A lysine on a loop between two strands was the landmark of this site on CadC, the cadmium resistance transcriptional regulator of Listeria monocytogenes. The binder was an antibody Fv.

The target: MTVDICEITCIDEEKVKRVKTGLETVEVTTISQIFKILSDETRVKIVYALLTENELCVCDLANIVEATVAATSHHLRFLKKQGIANYRKDGKLVYYSLANERVRDRIKLILLNFEGVGV

The starting design: VH: EVQLVQSGAEVKKPGESLKISCKGSGYDFDDYDIGWVRQMPGKGLEWMGDIDPFKDKTTYSEKFKVQVTISADKSISTAYLQWSSLKASDTAMYYCARHYDYDGSDYPEVLAYWGQGTLVTVSS VL: DIVMTQTPLSLSVTPGQPASISCRSSQSLLYSNGNTYLHWYLQKPGQSPQLLIYKVSNRASGVPDRFSGSGSGTDFTLKISRVEAEDVGVYYCSQDSKSPQTFGQGTKVEIK

Backbone model:
Amino acid sequence: MTVDICEITCIDEEKVKRVKTGLETVEVTTISQIFKILSDETRVKIVYALLTENELCVCDLANIVEATVAATSHHLRFLKKQGIANYRKDGKLVYYSLANERVRDRIKLILLNFEGVGV
Amino acid sequence: EVQLVQSGAEVKKPGESLKISCKGSGYDFDDYDIGWVRQMPGKGLEWMGDIDPFKDKTTYSEKFKVQVTISADKSISTAYLQWSSLKASDTAMYYCARHYDYDGSDYPEVLAYWGQGTLVTVSS
Amino acid sequence: DIVMTQTPLSLSVTPGQPASISCRSSQSLLYSNGNTYLHWYLQKPGQSPQLLIYKVSNRASGVPDRFSGSGSGTDFTLKISRVEAEDVGVYYCSQDSKSPQTFGQGTKVEIK
Repeated sequence: MTVDICEITCIDEEKVKRVKTGLETVEVTTISQIFKILSDETRVKIVYALLTENELCVCDLANIVEATVAATSHHLRFLKKQGIANYRKDGKLVYYSLANERVRDRIKLILLNFEGVGV
Repeated sequence: EVQLVQSGAEVKKPGESLKISCKGSGYDFDDYDIGWVRQMPGKGLEWMGDIDPFKDKTTYSEKFKVQVTISADKSISTAYLQWSSLKASDTAMYYCARHYDYDGSDYPEVLAYWGQGTLVTVSS
Repeated sequence: DIVMTQTPLSLSVTPGQPASISCRSSQSLLYSNGNTYLHWYLQKPGQSPQLLIYKVSNRASGVPDRFSGSGSGTDFTLKISRVEAEDVGVYYCSQDSKSPQTFGQGTKVEIK
């Protein structure tokens, strides 16, 4: 049974089908999310710091990335909402970490692939 | 601006159930705890408990932990305070409040933004 | 639980004069990180509480500089350098240095 193949003219239907089939195996949302996270230099520094250390408080992260605590906290909340970071409260301090091993491995792989990238 | 808007006043009889609401706006609801505070007529303030909407984790005052249920629905930015069976002694003003912005060195549990209050009257 | 005791429970102030409210805790509020989690709220007649001072001496956003907080350990003070009509209401101290957070019984400030 043929359903609407394309609302616009399909020149090569077999190429379109092959690519659509291939897309089903690509984690498109995950890829897009990672680049959204990495589009900000401060967030790259934060993610690197959390990859290097198991967890860091907001104050230490702000010092590492040389930003205000307010700006650093804003980035951390963004990373939390994206599922990249998690936190624990210990008395009056909040410690951030990468959310889990899977997130950690993805970030590590990406950062290693950008070693030595020029302008 | 940060706003907390609570549901309207309630007049109830002992034994009835009640769920009051606190809707947050002007900020990302998941980023801050919401606390509930009771003020009995002519009396001071009492902390009842907090909820972390992101973790869906509630902390109760020992005084209130079996008397009320605190919950949240983050999809509509709303926290709730609920009784399964009201008592006359539950007559009070109830406030929701959001914790202060993180100020860098620590996470104080100070209540920076307050709802307008919900008066609950329970009389036989 | 830490008991917070305010004195006086009520005071009447001539407009333009200073006012001082004491708050005493049953245990030290000094936390292991060197901070003290003692706060002040004002509840104006018919209104919700509003934050005035956090961590002893820090004014919340929009709070006039005639309000100041001081103290350490177990003894704390809120001062109003010149009381205005809009300052009437009930003042509460609170702490969250030790769970659970607790409030003082309140100090009613009136204009005479």

Every structure and every shift in binding came from computation, not experiment. Numbering runs sequentially along each chain, and residues without a heavy-chain or light-chain label are the target's.

That lysine, Lys92, lay against light-chain Tyr31 and Tyr37 and formed a salt bridge with light-chain Asp96. Elsewhere, heavy-chain CDR-H1 met the basic helix bearing Arg77, Lys80 and Lys81, while CDR-H2 covered Tyr87.

## Mutant 1

With heavy-chain Tyr102 to Asp and Pro108 to Ala, the starting design was predicted to be outperformed. The tyrosine had rested on Val58, whereas the aspartate found no steady partner and the alanine only grazed Lys92. Heavy-chain Asp103 now reached Ala70 and heavy-chain Tyr107 engaged Lys92 more closely, so the benefit may have come from a resettled loop. This became the working design.

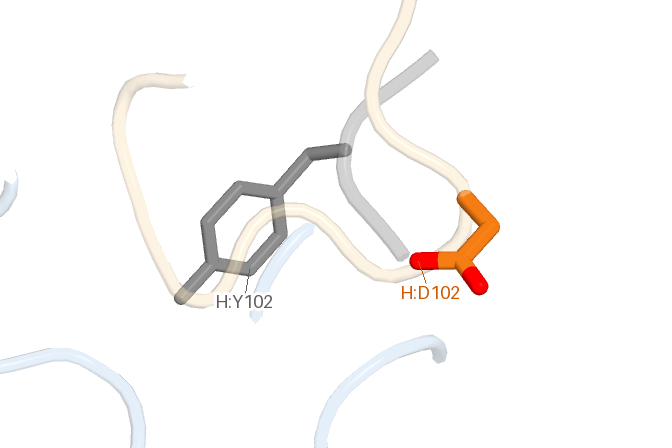
Heavy-chain Tyr102 to Asp, old binder overlaid on the new pose, with the old side chain gray, the new orange, and no target residue (otherwise blue) near enough to draw. Throughout, dashed lines are the polar contacts of just the one model drawn; the text counts only contacts that most of the models share.

## Mutant 2

For heavy-chain Tyr32 to Glu and Asp106 to Gln, predicted binding went sharply downward. The glutamate replaced ring packing on Arg77 with a salt bridge, and the glutamine gained hydrogen bonds to Ser73 and Tyr96. But CDR-H3 lost packing at Val69, Ala70 and Lys89, which perhaps outweighed those polar gains.

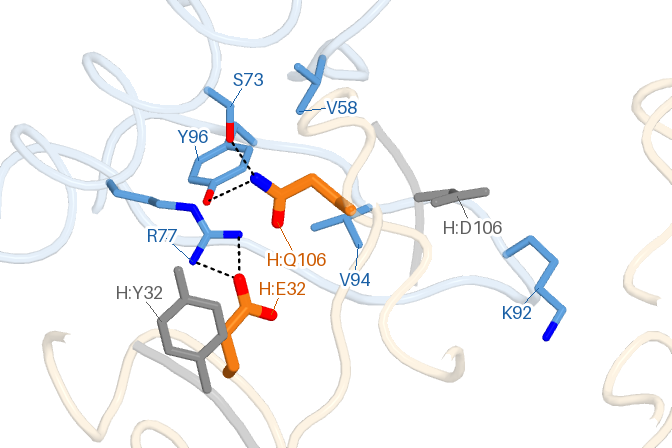
Heavy-chain Tyr32 to Glu and Asp106 to Gln, with Ser73, Arg77 and Tyr96.

## Mutant 3

Given heavy-chain Asp103 to Met and light-chain Ser97 to Leu, the model expected essentially unaltered binding. Methionine traded the aspartate's Val69 and Ala70 contacts for Val58, Val94 and Tyr96, while leucine, like serine, only brushed Lys92. Neither swap was kept.

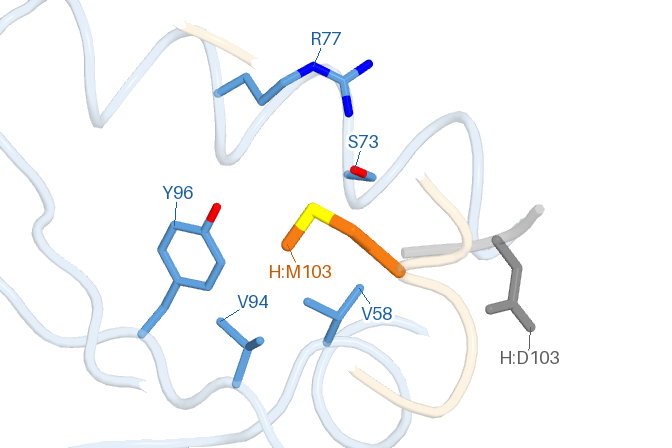
Heavy-chain Asp103 to Met, poses overlaid, with Val58, Val94 and Tyr96.

## Mutant 4

With heavy-chain Tyr100 to Trp and Ser105 to Gly, the working design was matched in predicted binding, and stayed. Neither aromatic ring held the target steadily, and glycine, like serine, merely skimmed Val58 and Val69.

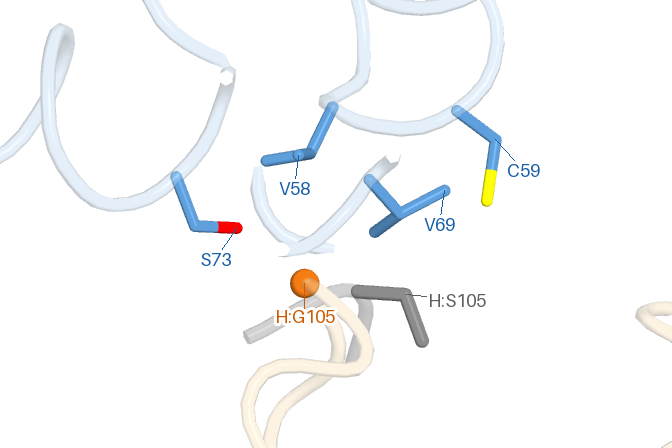
Heavy-chain Ser105 to Gly, near Val58 and Val69.

## Mutant 5

For heavy-chain Ser105 to Gly, Ala108 to Glu and Glu109 to Gln, the predicted direction was slightly upward. All three positions made only glancing contact before and after, and packing on Arg77 passed from heavy-chain Tyr32 to heavy-chain Asp31. The contacts offered no clear explanation, but the swaps were carried forward.

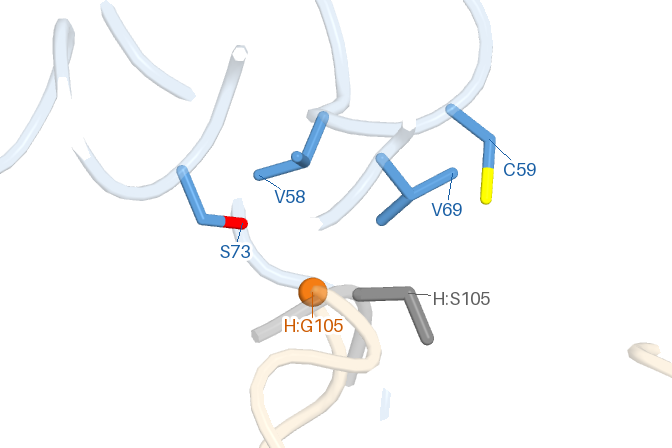
Heavy-chain Ser105 to Gly, beside Val58, Val69 and Ser73.

## Mutant 6

Given heavy-chain Tyr100 to Trp and Asp103 to Met, the model expected diminished binding. Tryptophan again found no partner. Methionine left the aspartate's place at Ala70 for Tyr87, Lys89, Val94 and Tyr96, and heavy-chain Asp101 lost its salt bridge to Arg77, possibly the price of that rearrangement.

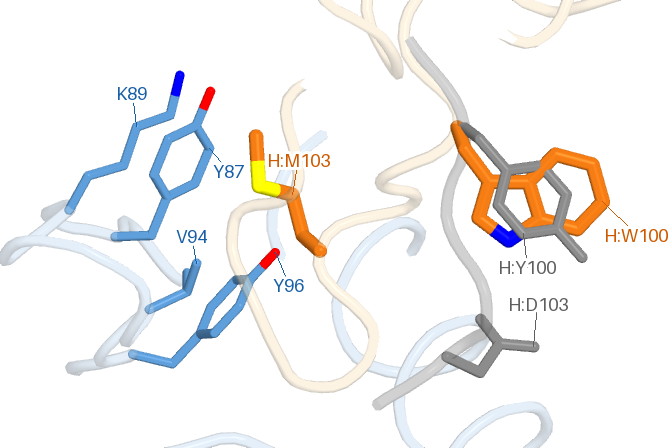
Heavy-chain Tyr100 to Trp and Asp103 to Met, poses overlaid, with Tyr87, Lys89 and Tyr96.

## Mutant 7

Against heavy-chain Asp31 to Phe and Asp103 to Met, the working design remained the better predicted binder. Methionine settled along Ala70, Ser73, His74 and Arg77. Phenylalanine leaned on Lys80 and Lys81, but a neutral ring could not replace the salt bridges to those lysines and Arg77, the likely cost.

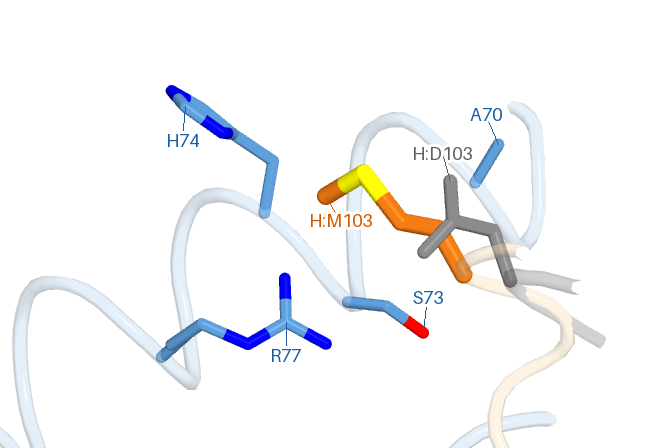
Heavy-chain Asp103 to Met, with Ala70, Ser73, His74 and Arg77.

## Mutant 8

For heavy-chain Lys55 to Gln and Asp103 to Met, predicted binding moved upward. Glutamine preserved the lysine's hydrogen bonds to Asn86 and the Tyr87 backbone while shedding a positive charge, plausibly welcome on so basic a surface. Methionine extended the aspartate's Ala70 contact along the helix to Ser73 and His74, and heavy-chain Tyr32 gained a hydrogen bond to Arg77. Both swaps entered the working design.

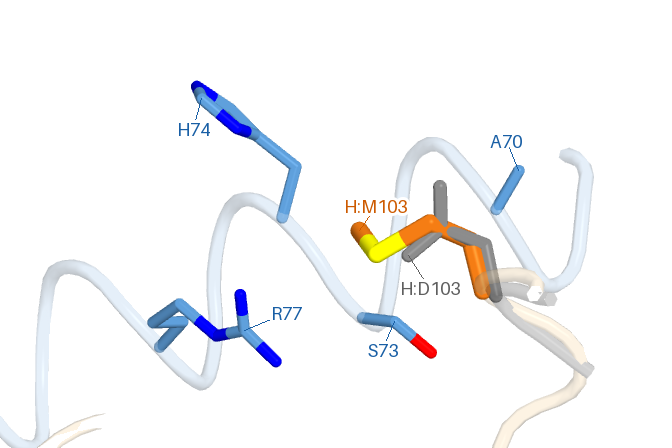
Heavy-chain Asp103 to Met, beside Ala70, Ser73 and His74.

## Mutant 9

Given heavy-chain Met103 to Leu and Asp106 to Leu, plus light-chain Tyr31 to Glu, the model expected weaker binding. Heavy-chain Leu103 left the helix for Tyr87 and Lys89, while the other leucine stayed peripheral. Glutamate lost the tyrosine's hold on Lys92 despite its complementary charge. Either departure could have mattered.

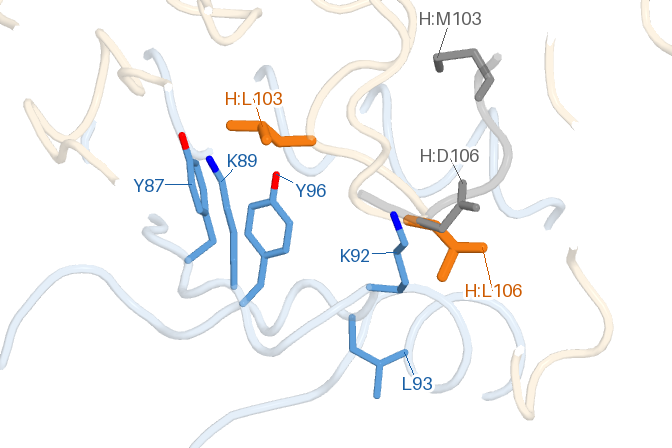
Heavy-chain Met103 to Leu and Asp106 to Leu, poses overlaid, with Tyr87, Lys89 and Lys92.

## Mutant 10

Against heavy-chain Gln55 to Lys and light-chain Tyr31 to Asp, the working design was by far the better predicted binder. Lysine kept the glutamine's contacts but restored positive charge. The short aspartate scarcely reached Lys92, giving up the tyrosine's packing and its hydrogen bond to the target backbone, which probably contributed.

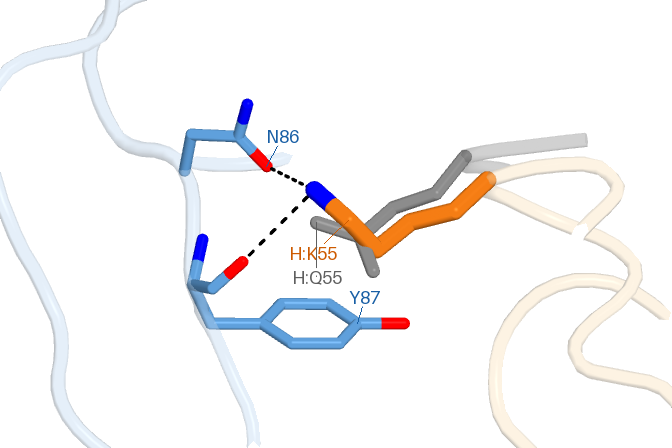
Heavy-chain Gln55 to Lys, with Asn86 and Tyr87.

## Mutant 11

For heavy-chain Phe54 to Tyr and Met103 to Asp, the predicted direction was downward. Tyrosine sat on Lys80 and Tyr87 as phenylalanine had. Aspartate kept Ala70 and hydrogen-bonded to His74 but covered less of the helix, and CDR-H1 lost contacts with Arg77 and Lys80, both plausible costs.

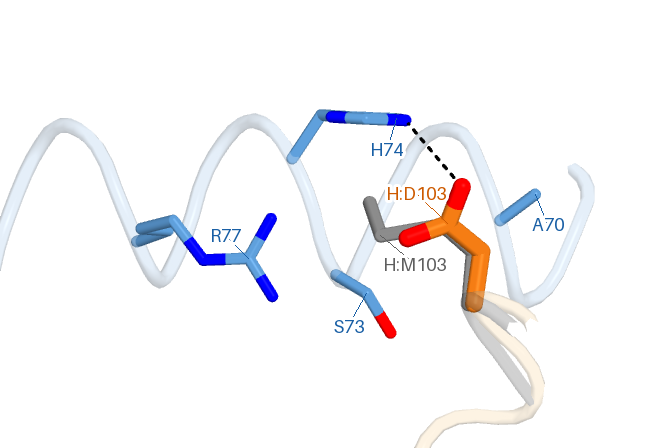
Heavy-chain Met103 to Asp, with Ala70 and His74.

## Mutant 12

Given heavy-chain Gln55 to Lys, Met103 to Asp and Gly105 to Ser, the model expected greatly diminished binding. Lysine retained the glutamine's contacts, and serine stayed marginal. Aspartate lay on Val69 and Ala70, surrendering Ser73 and His74, and heavy-chain Tyr32 lost its bond to Arg77.

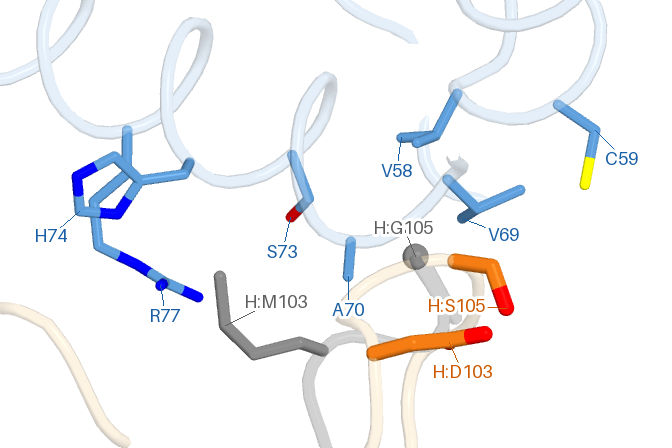
Heavy-chain Met103 to Asp and Gly105 to Ser, with Val69, Ala70 and His74.

## Mutant 13

With heavy-chain Gln55 to Lys, Met103 to Asp and Asp106 to Glu, the working design was roughly matched in predicted binding, and was retained. The first two swaps made the same contacts as in the previous mutant. Glutamate may have offset those reversions, but it only grazed Lys92 and Val94, like its predecessor, so its contacts did not show how.

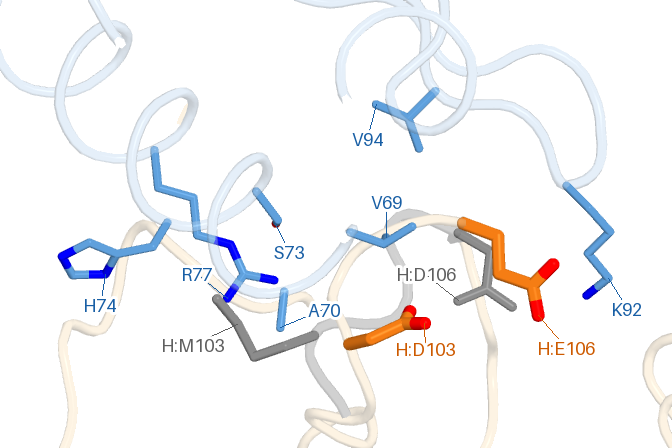
Heavy-chain Met103 to Asp and Asp106 to Glu, with Ala70, Lys92 and Val94.

## Mutant 14

For heavy-chain Gln55 to Glu and light-chain Asp96 to Trp, predicted binding fell steeply. The model could not place this binder reliably, leaving its contacts unknown. Replacing the salt-bridge partner of Lys92 with a bulky ring was a plausible cause, though the glutamate could not be cleared.

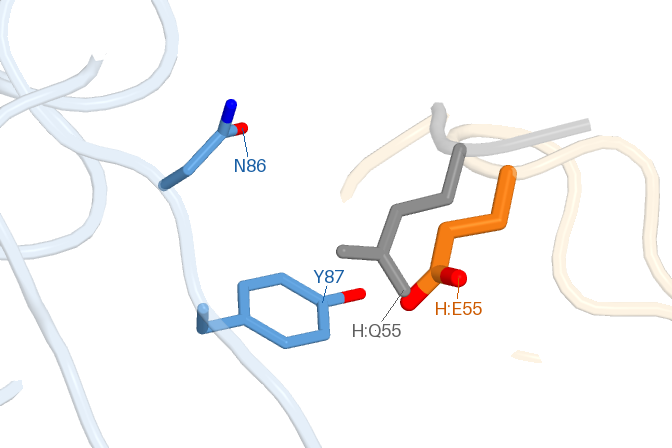
Heavy-chain Gln55 to Glu, with Asn86 and Tyr87.

## Mutant 15

Given heavy-chain Gly105 to His and light-chain Tyr31 to Trp, the model expected poorer binding. Histidine pressed on Val58, Cys59 and Val69, where glycine had made little contact. Tryptophan covered Lys92 and Leu93 but lacked the tyrosine's hydrogen bond. CDR-H1 contacts also slipped, suggesting that added bulk disturbed the wider fit.

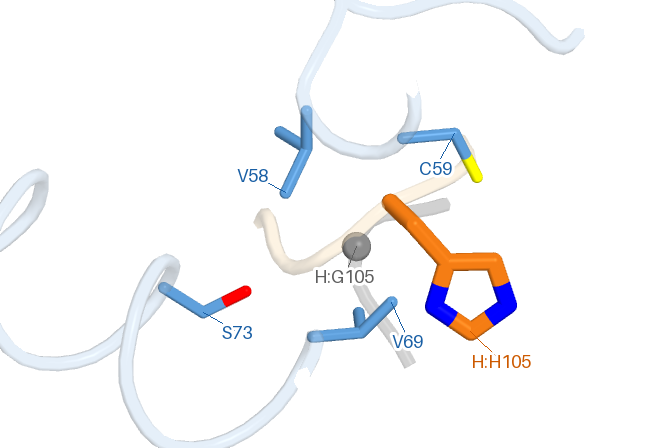
Heavy-chain Gly105 to His, with Val58, Cys59 and Val69.

## Mutant 16

Against heavy-chain Phe54 to Tyr and Gln55 to Lys, the working design kept its predicted lead. Both positions held their partners, and only the backbone hydrogen bond between heavy-chain Asp30 and Lys80 disappeared. The contacts explained little, although the added hydroxyl or charge might have been unwelcome.

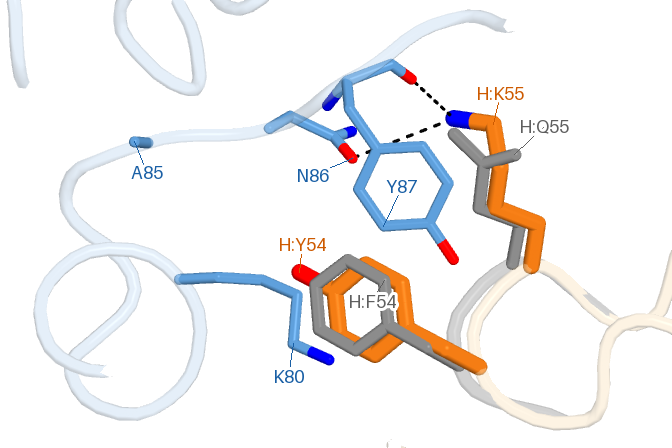
Heavy-chain Phe54 to Tyr and Gln55 to Lys, with Lys80, Asn86 and Tyr87.

## Mutant 17

For heavy-chain Met103 to Asp and Gly105 to Ser, predicted binding went downward. Aspartate only skimmed the helix where methionine had nestled, and serine added no firm contact. Mutant 12 differed only by also carrying heavy-chain Lys55 and fell further, which argued for glutamine there.

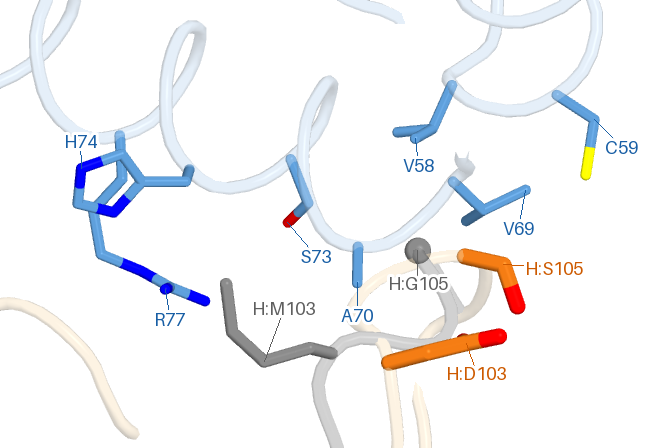
Heavy-chain Met103 to Asp and Gly105 to Ser, near Val69, Ala70 and Ser73.

## Mutant 18

Given heavy-chain Gly105 to Phe and light-chain Tyr37 to Trp, the model expected much weaker binding. Tryptophan stayed on Lys92 as tyrosine had. Phenylalanine reached Cys59 and Leu93, while heavy-chain Met103 slid from Ala70 and His74 toward Leu76 and Arg77, perhaps because the larger residues displaced the loop.

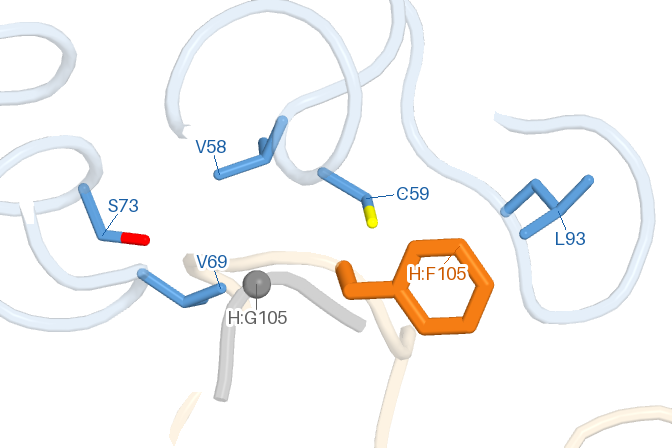
Heavy-chain Gly105 to Phe, with Cys59 and Leu93.

## Mutant 19

Against heavy-chain Phe54 to Tyr and light-chain Tyr31 to His, the working design was predicted to bind better. The new tyrosine kept Lys80 and Tyr87. Histidine still lay against Lys92 but no longer bonded to its backbone, and CDR-H1 lost contacts at Arg77 and Lys80. Either loss might have hurt.

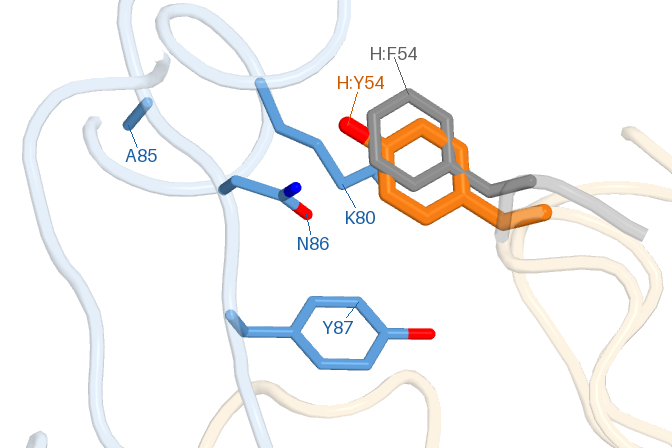
Heavy-chain Phe54 to Tyr, with Lys80 and Tyr87.

## What the target asked for

The best design was mutant 8, predicted to bind far better than the start, with moderate confidence in its modelled interface. It carried heavy-chain Lys55 to Gln, Tyr102 to Asp, Asp103 to Met, Ser105 to Gly, Pro108 to Glu and Glu109 to Gln.

Its sequence: VH: EVQLVQSGAEVKKPGESLKISCKGSGYDFDDYDIGWVRQMPGKGLEWMGDIDPFQDKTTYSEKFKVQVTISADKSISTAYLQWSSLKASDTAMYYCARHYDDMGGDYEQVLAYWGQGTLVTVSS VL: DIVMTQTPLSLSVTPGQPASISCRSSQSLLYSNGNTYLHWYLQKPGQSPQLLIYKVSNRASGVPDRFSGSGSGTDFTLKISRVEAEDVGVYYCSQDSKSPQTFGQGTKVEIK

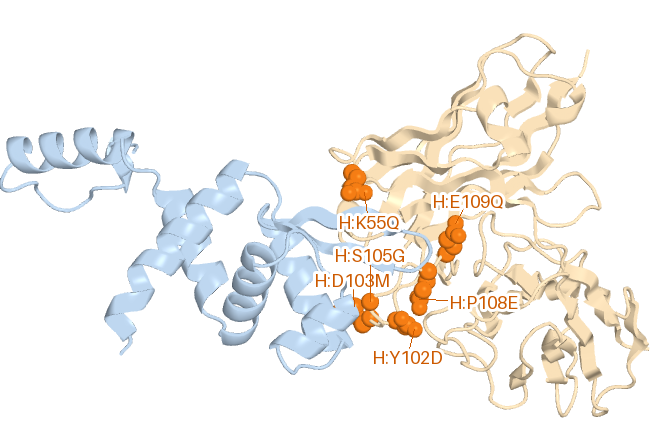
The whole final complex, target pale blue and binder pale orange, with side chains changed from the start as orange spheres.

The predictions favored acids facing the target's basic residues: heavy-chain Asp28 and Asp31 at the Lys80 and Lys81 patch, heavy-chain Asp101 at Arg77, heavy-chain Asp33 and Asp52 at Lys89, and light-chain Asp96 at Lys92. They favored tyrosines around Lys92, at light-chain 31 and 37 and heavy-chain 107, with heavy-chain Phe54 and a neutral, hydrogen-bonding heavy-chain Gln55 at Tyr87. In CDR-H3 they leaned toward a flexible, nonpolar heavy-chain Met103 along Ala70, Ser73 and His74, though its benefit depended on the accompanying swaps, and a small heavy-chain Gly105.

Mutants were predicted to fare worse when they put rings in place of salt-bridging aspartates, replaced the light-chain tyrosines, added a hydroxyl at heavy-chain 54 or brought bulk to heavy-chain 105. Those swaps always came with others, so each warning remained an inference.